# Nanobody variants against a mimivirus prolyl 4-hydroxylase

The target was the Fe2OG dioxygenase domain of a putative prolyl 4-hydroxylase from Acanthamoeba polyphaga mimivirus.

Target sequence: NAEDLQVVRYLPNQYYNEHHDSCCDSSKQCSEFIERGGQRILTVLIYLNNEFSDGHTYFPNLNQKFKPKTGDALVFYPLANNSNKCHPYSLHAGMPVTSGEKWIANLWFRE

Starting nanobody, numbered sequentially: QVQLQESGGGLVQAGGSLRLSCTTSGFTSDIVLLSWFRQAPGEEREFVGAILRSSGSADYADSVKGRFTISRDNAKNTFYLQMNSLKTEDTAVYYCAKIEIKIDGPLIRARSYWGQGTQVTVSS

In silico complex, binder last:
């Protein structure tokens, strides 16, 4: 069950803080998220260009950053092993773009 | 071997409309994103818009939102770019692309495929 396709543009100095794509706490916001459509179980993050500086996708708990080629994707599982717990290694951030424009597409699949 | 073929480019006056087509050899993957890009002379290739083959959900670059529409005909293995209210700055070579994600148990494969491009020229 795919969510609507989301295309995102990052201008210089734009970024996205560390987060999980799934919702894994007991908050009301998380309960509402799950009730609307279930948990996100697969993330496909597609790079739509490479003509920008920096702007990697950073995974802090792996201490690794990735900048795939145009048209290539990062694919990962937001939840741990058939559980409602967020996968620790799926924590990620969009690092700041320092020049140019970064274009990505987010595609999330829910249970 | 996957091949993409654009068609429908040409010369059009500003304010006019043009429809591009992209035909592909087919789909064997679980997730397919069908995309349009363009490249103006002296500039880098720019994202225009994309549509998810399965759901028809589409999104676009801000510069074309409201003027361009992507659609697909899964039976014909074809997707389209309808360009309305064309401006001279829309002049570019337009490329179609297909981004495929295949999930085969624990194995995930992602590949992109590109067409050769079709020229669109918008005159004032």

All structures were computed, so every effect on binding is a prediction rather than a measurement.

## CDR2 and CDR3

As a variant of the starting design, the first parent, L52I was a weaker predicted binder. L52 in CDR2 had rested against target L107, whereas the candidate could not be placed reliably. Isoleucine branches closer to the backbone and may have fitted poorly, but no dependable contacts were available to confirm this.

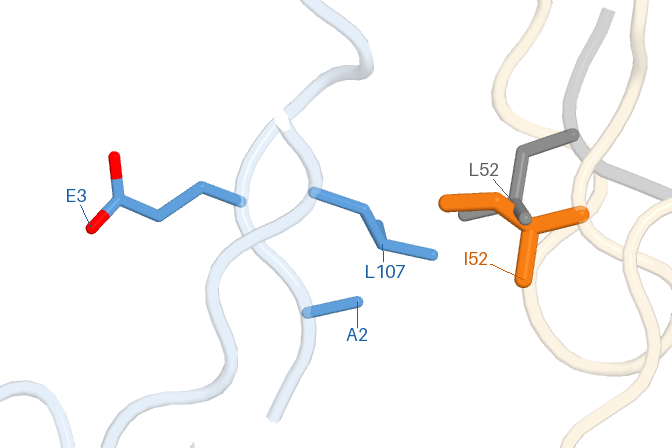
L52I with target A2, E3 and L107, showing the old side chain in gray, the new in orange and target residues in blue. Here and below, any dashes link polar atoms that lie close in one sampled model; the text counts only contacts that most of the models share.

Predicted binding by the K102N/I108V candidate resembled that of the parent, which was kept. Neither residue at CDR3 position 102 made a lasting contact. V108 preserved the packing on target V75 but no longer reached Y77, apparently at little cost.

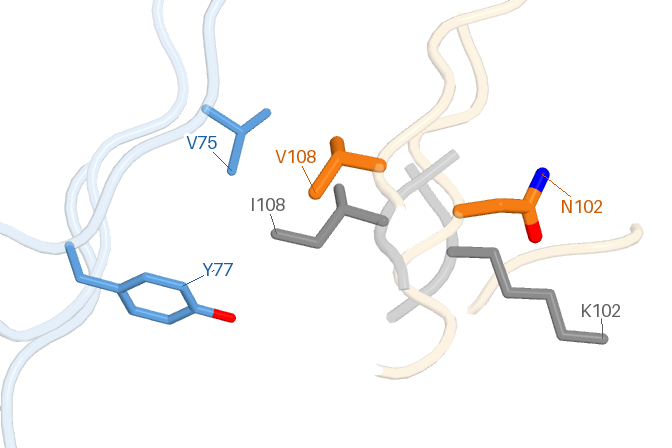
I108V and K102N with target V75 and Y77.

Put simply, A110V made the nanobody stick far more tightly in the model, and this candidate became the parent. A110 had lacked a steady partner, whereas valine packed against target D72 and A73, its added methyl groups probably filling unused space. Binder D59 also gained contact with target L5.

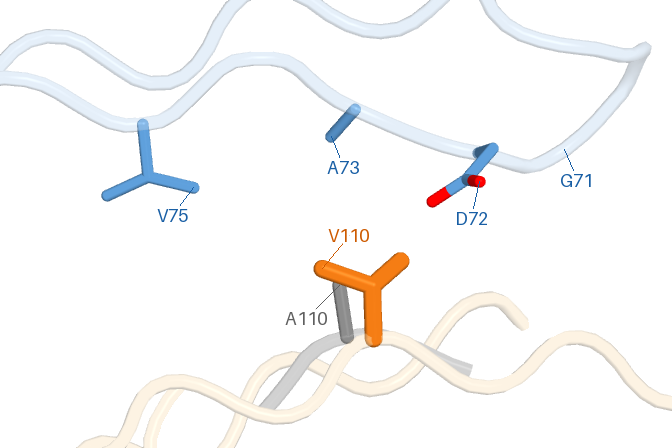
A110V with target G71, D72, A73 and V75.

The I99L variant of this parent was a weaker predicted binder. I99 had touched target I46 and G71, but leucine met A73 instead. Despite some gains elsewhere, binder F47 and A61 lost target W103, and V110 lost target D72, suggesting that a change of branching disturbed the wider fit.

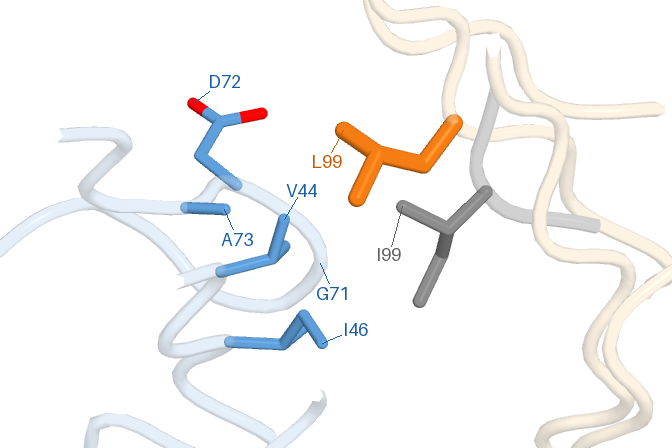
I99L with target V44, I46, G71 and A73.

Computed binding by the I99M candidate trailed far behind that of the parent. Methionine kept target G71 and exchanged I46 for L48. Both replacements had thus given up I46, so in this parent shape seemed to matter beyond hydrophobicity alone.

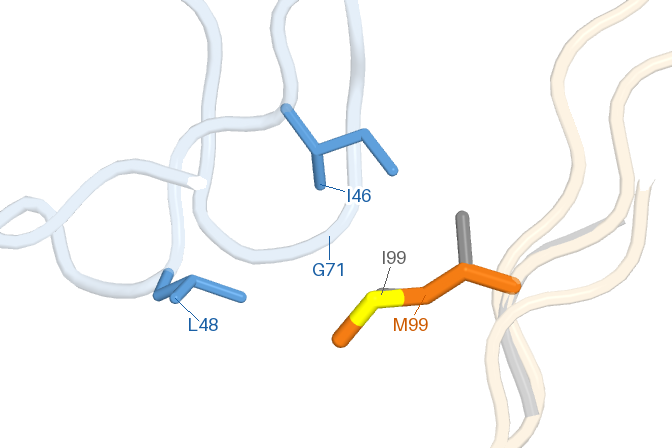
I99M with target I46, L48 and G71.

A50F left the modelled nanobody sticking about as before and was not retained. A50 in CDR2 had only grazed target L5, while phenylalanine packed against V7 and W103. The pose shifted, and binder I31, L33 and F37 each traded partners, which may have offset the ring's added packing.

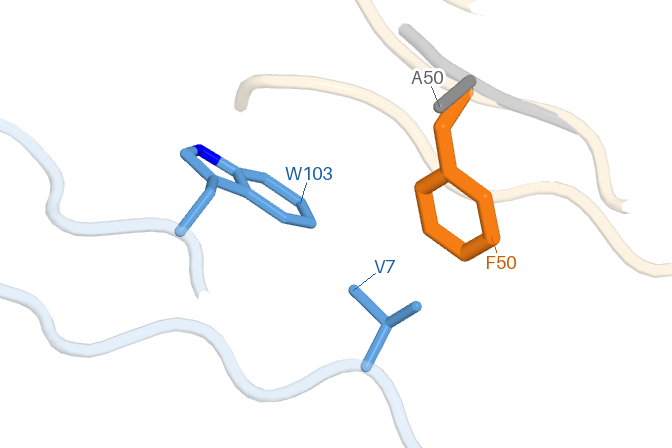
A50F with target V7 and W103, the old binder superimposed on the new pose.

## CDR1 and the body of CDR3

The candidate combining I99L, P106F and R109I was a stronger predicted binder and became the parent. Where P106 had made no stable contact, F106 packed among target Y77, H87, Y89 and S90 and formed a backbone hydrogen bond with Y77. Phenylalanine offers both a broad ring and the backbone NH that proline lacks. In the shifted pose, I109 brushed target F66, A73 and L74, while L99 again moved to A73. F106 was a plausible source of the gain, since I99L alone had been unfavorable, but it was never tested separately.

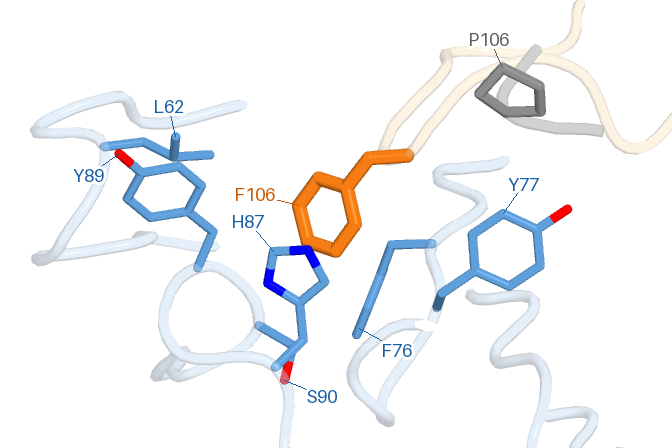
P106F with target Y77, H87, Y89 and S90, the old binder superimposed on the new pose.

Predicted binding by the I103V/V110A candidate was close to that of the parent, which stayed. V103 still touched target L42 and Y77. A110 lost packing on target V75 but kept the backbone hydrogen bond that this position now made with A73. Binder I108 picked up V75, perhaps explaining why valine at 110 seemed less important than before.

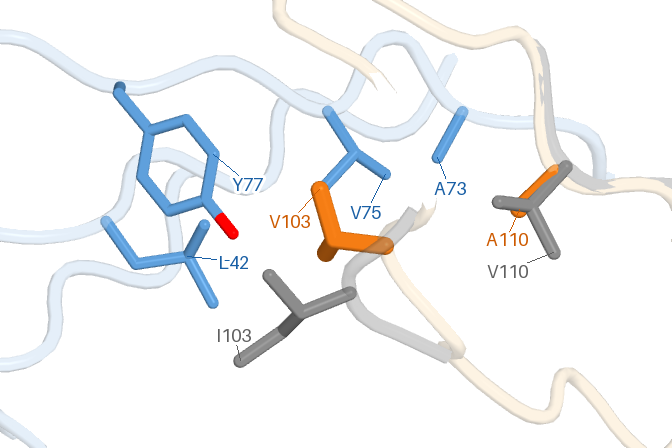
I103V and V110A with target L42, A73, V75 and Y77.

With R111Q, the nanobody was expected to hold on much as before, and the mutation was set aside. Glutamine lay against target D72 as arginine had, although binder V110 lost target V75. A positive charge at 111 appeared dispensable in this parent.

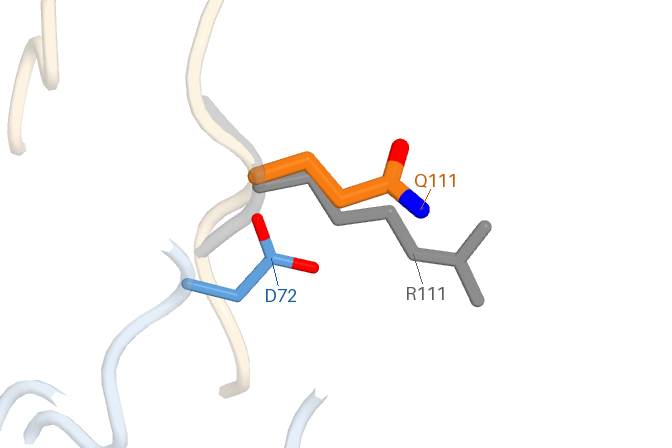
R111Q with target D72.

The I31Y variant was an equally effective binder by prediction and was not adopted. Both side chains at this CDR1 position packed against target F109, so the ring brought no evident advantage. Binder L52 lost that same partner, while I103 gained target F76.

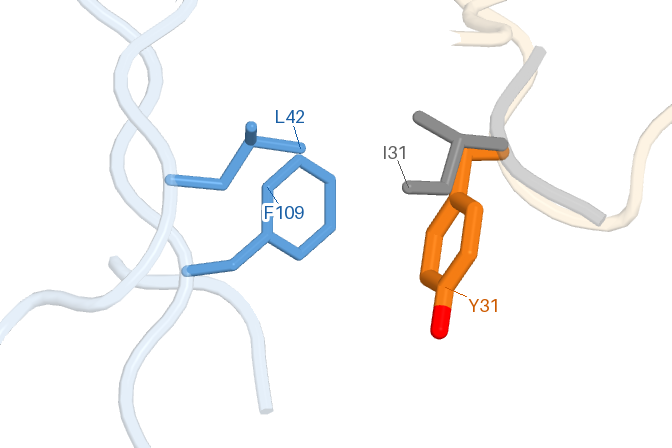
I31Y with target L42 and F109.

Modelled binding by the V110K candidate fell below that of the parent. Lysine preserved the backbone bond to target A73 but lost the packing on V75. Alanine had lost it too in a candidate that held level, so the likelier cost was placing a long, charged side chain beside a nonpolar patch.

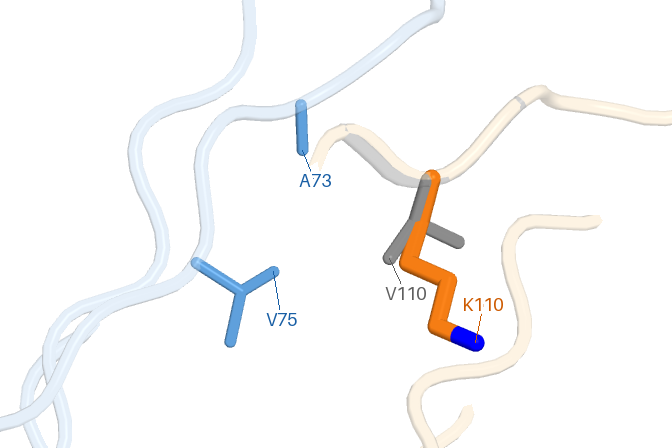
V110K with target A73 and V75.

Together, I31V, I101R and S112Y made the predicted grip far weaker, and no reliable pose emerged. In the parent, I31 had touched target F109, I101 had covered target V44 and V75, and S112 had hydrogen-bonded to target G71 and D72. Charge at 101 or bulk at 112 could have been responsible, but the effects were inseparable.

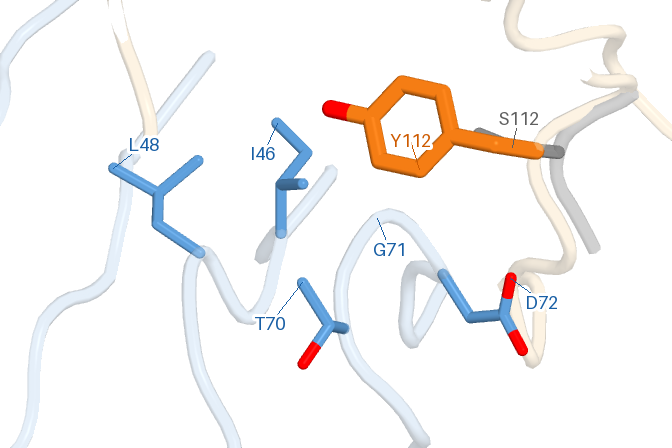
S112Y with target T70, G71 and D72, the variant superimposed on the parent's pose.

## The C-terminal side of CDR3

As a variant of the parent, I109V was a comparable predicted binder and was not carried forward. Isoleucine had only skimmed target F66, A73 and L74, and valine settled against F66. This lightly engaged position seemed to accept either β-branched residue.

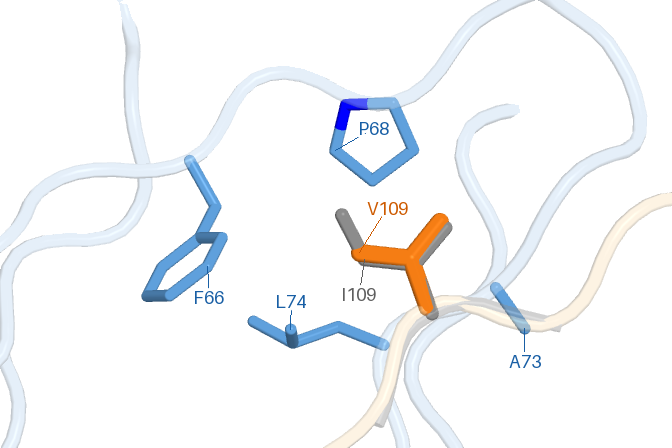
I109V with target F66, P68, A73 and L74.

Computed binding by the L107Y/S112R candidate lagged far behind that of the parent. Binder L107 had nestled among target F59, F66, L74 and F76. Tyrosine gave up F59 and L74 for L62 and a hydrogen bond to Q64. R112 formed a salt bridge with target D72, but binder F106 lost its backbone bond to target Y77. The new polar contacts apparently did not repay the disturbance caused by larger side chains.

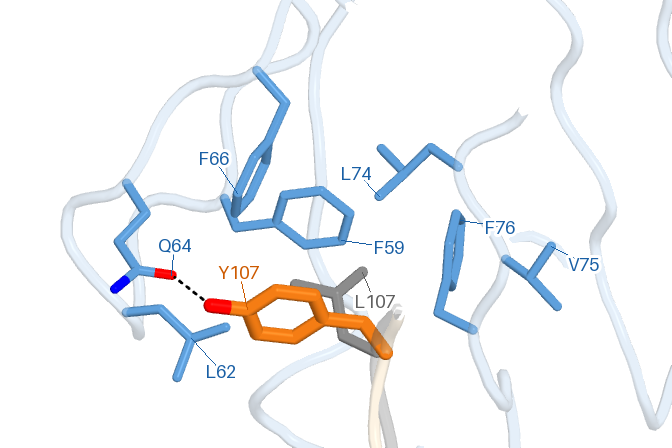
Binder L107Y with target F59, L62, Q64, F66, L74 and F76.

In short, I108V with S112A made the modelled nanobody stick more tightly, and this candidate became the parent. V108 kept the backbone bond to target V75. A112 replaced serine's hydrogen bond to target G71 with packing and kept its backbone bond to D72. Among other exchanges, binder L99 gained target I46. A small nonpolar residue may have suited this close approach to the target backbone, although neither mutation was tested alone.

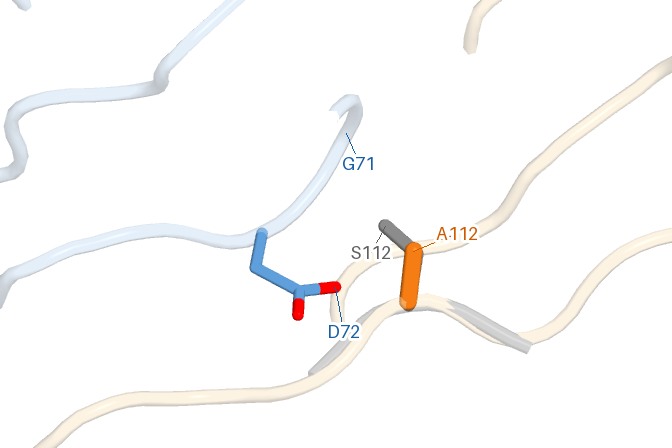
S112A with target G71 and D72.

The I109L/A112G variant was a weaker predicted binder than its parent. L109 touched target P68 as isoleucine had, but glycine, lacking a methyl group, lost the packing on target G71. Binder R111 also lost its salt bridge to target D72. Reduced packing and a more flexible backbone could both have contributed.

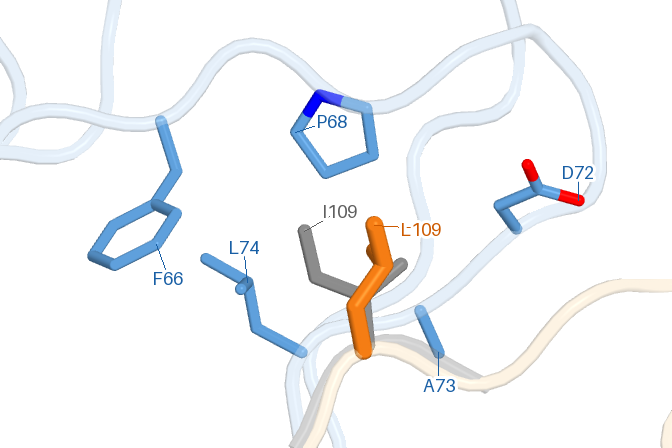
I109L with target F66, P68, A73 and L74.

Predicted binding by the I101S/R111Y/A112N candidate fell far short of the parent's. S101 lost target V44 and scarcely reached V75, while Y111 stayed against target D72 without the salt bridge. N112 kept alanine's contacts. Since glutamine had earlier been tolerated at 111, lost hydrophobic cover at 101 was a reasonable but unproven explanation.

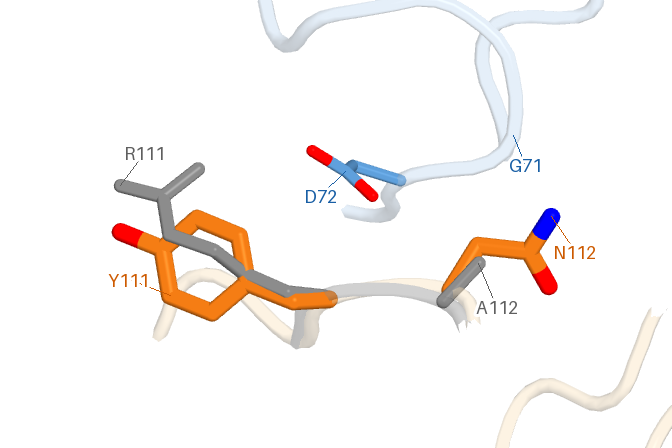
A112N and R111Y with target G71 and D72.

## CDR2 and its neighboring loops

L52I, D59Y and L107Y together loosened the predicted hold on the target. The nanobody adopted a different pose, with I52 on target L5 instead of L107 and F109. Y59 packed against target V7 and W103 but lacked aspartate's hydrogen bond to the V7 backbone, and binder Y107 found no steady partner. The rearrangement obscured each mutation's share.

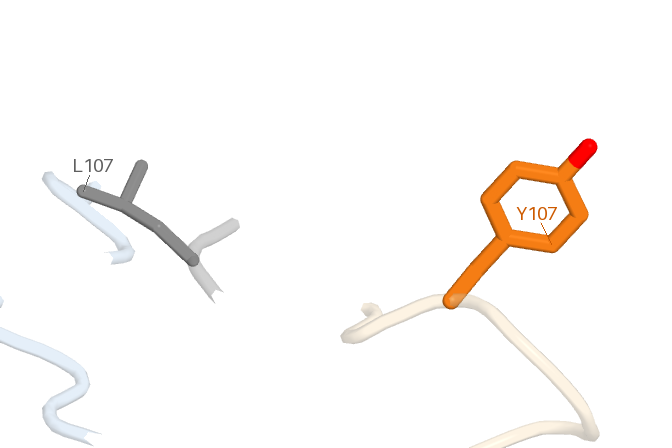
Binder L107Y, with the old binder superimposed on the new pose and no target residue near enough to draw.

The I31D/L52V/R111Y variant was a far weaker predicted binder. D31 set a carboxylate against target F109, the shorter V52 kept target L107 but lost F109, and Y111 again forfeited the salt bridge to target D72. Poorer nonpolar cover of F109 may have compounded the lost charge pairing.

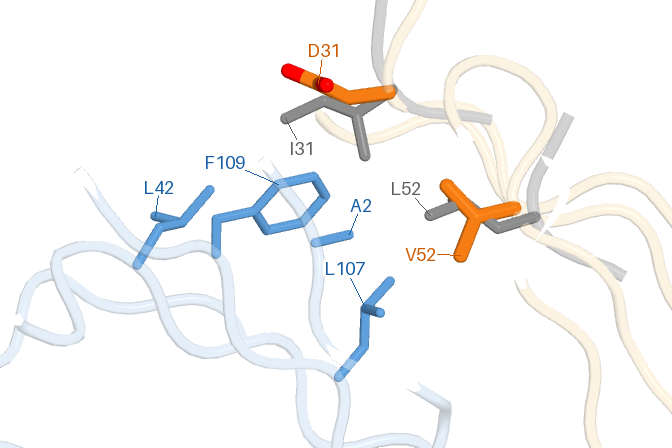
L52V and I31D with target A2, L42, L107 and F109.

## The whole interface

The best design was the I108V/S112A candidate, which also inherited A110V, I99L, P106F and R109I. Its predicted binding was far better than that of the start, and its interface was modelled with confidence.

Final sequence: QVQLQESGGGLVQAGGSLRLSCTTSGFTSDIVLLSWFRQAPGEEREFVGAILRSSGSADYADSVKGRFTISRDNAKNTFYLQMNSLKTEDTAVYYCAKLEIKIDGFLVIVRAYWGQGTQVTVSS

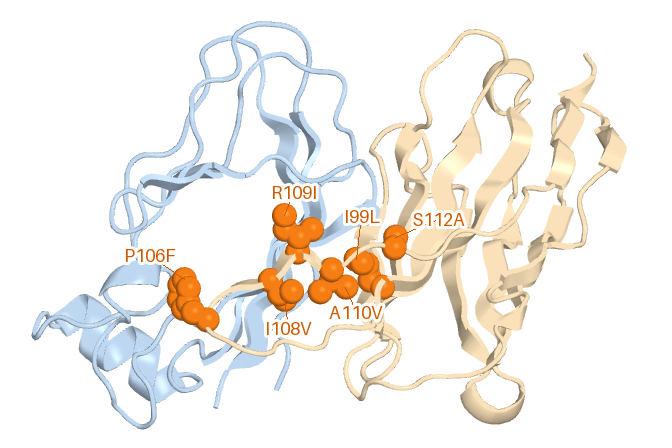
The final complex, with the target in pale blue, the binder in pale orange and side chains that differ from the start as orange spheres.

The predictions favored a CDR3 lying along the target strand from G71 to F76, with binder positions 106, 108, 110 and 112 making backbone hydrogen bonds to target Y77, V75, A73 and D72. Nonpolar side chains completed the fit: phenylalanine at 106 by target Y77 and Y89, leucine at 107 among target F59, F66 and F76, and aliphatic residues at 99, 101 and 103. Small nonpolar residues suited 110 and 112, while 109 and 111 allowed some variation. Outside CDR3, the favored designs covered target F109 with hydrophobic residues at 31 and 52, preferably leucine at 52, and kept D59 bonded to the target V7 backbone.

The predictions disfavored lysine at 110 and methionine at 99. They also disfavored candidates with aspartate at 31, polar or charged residues at 101, tyrosine at 107 or 111, or glycine or bulky residues at 112, although that evidence came only from combined mutations.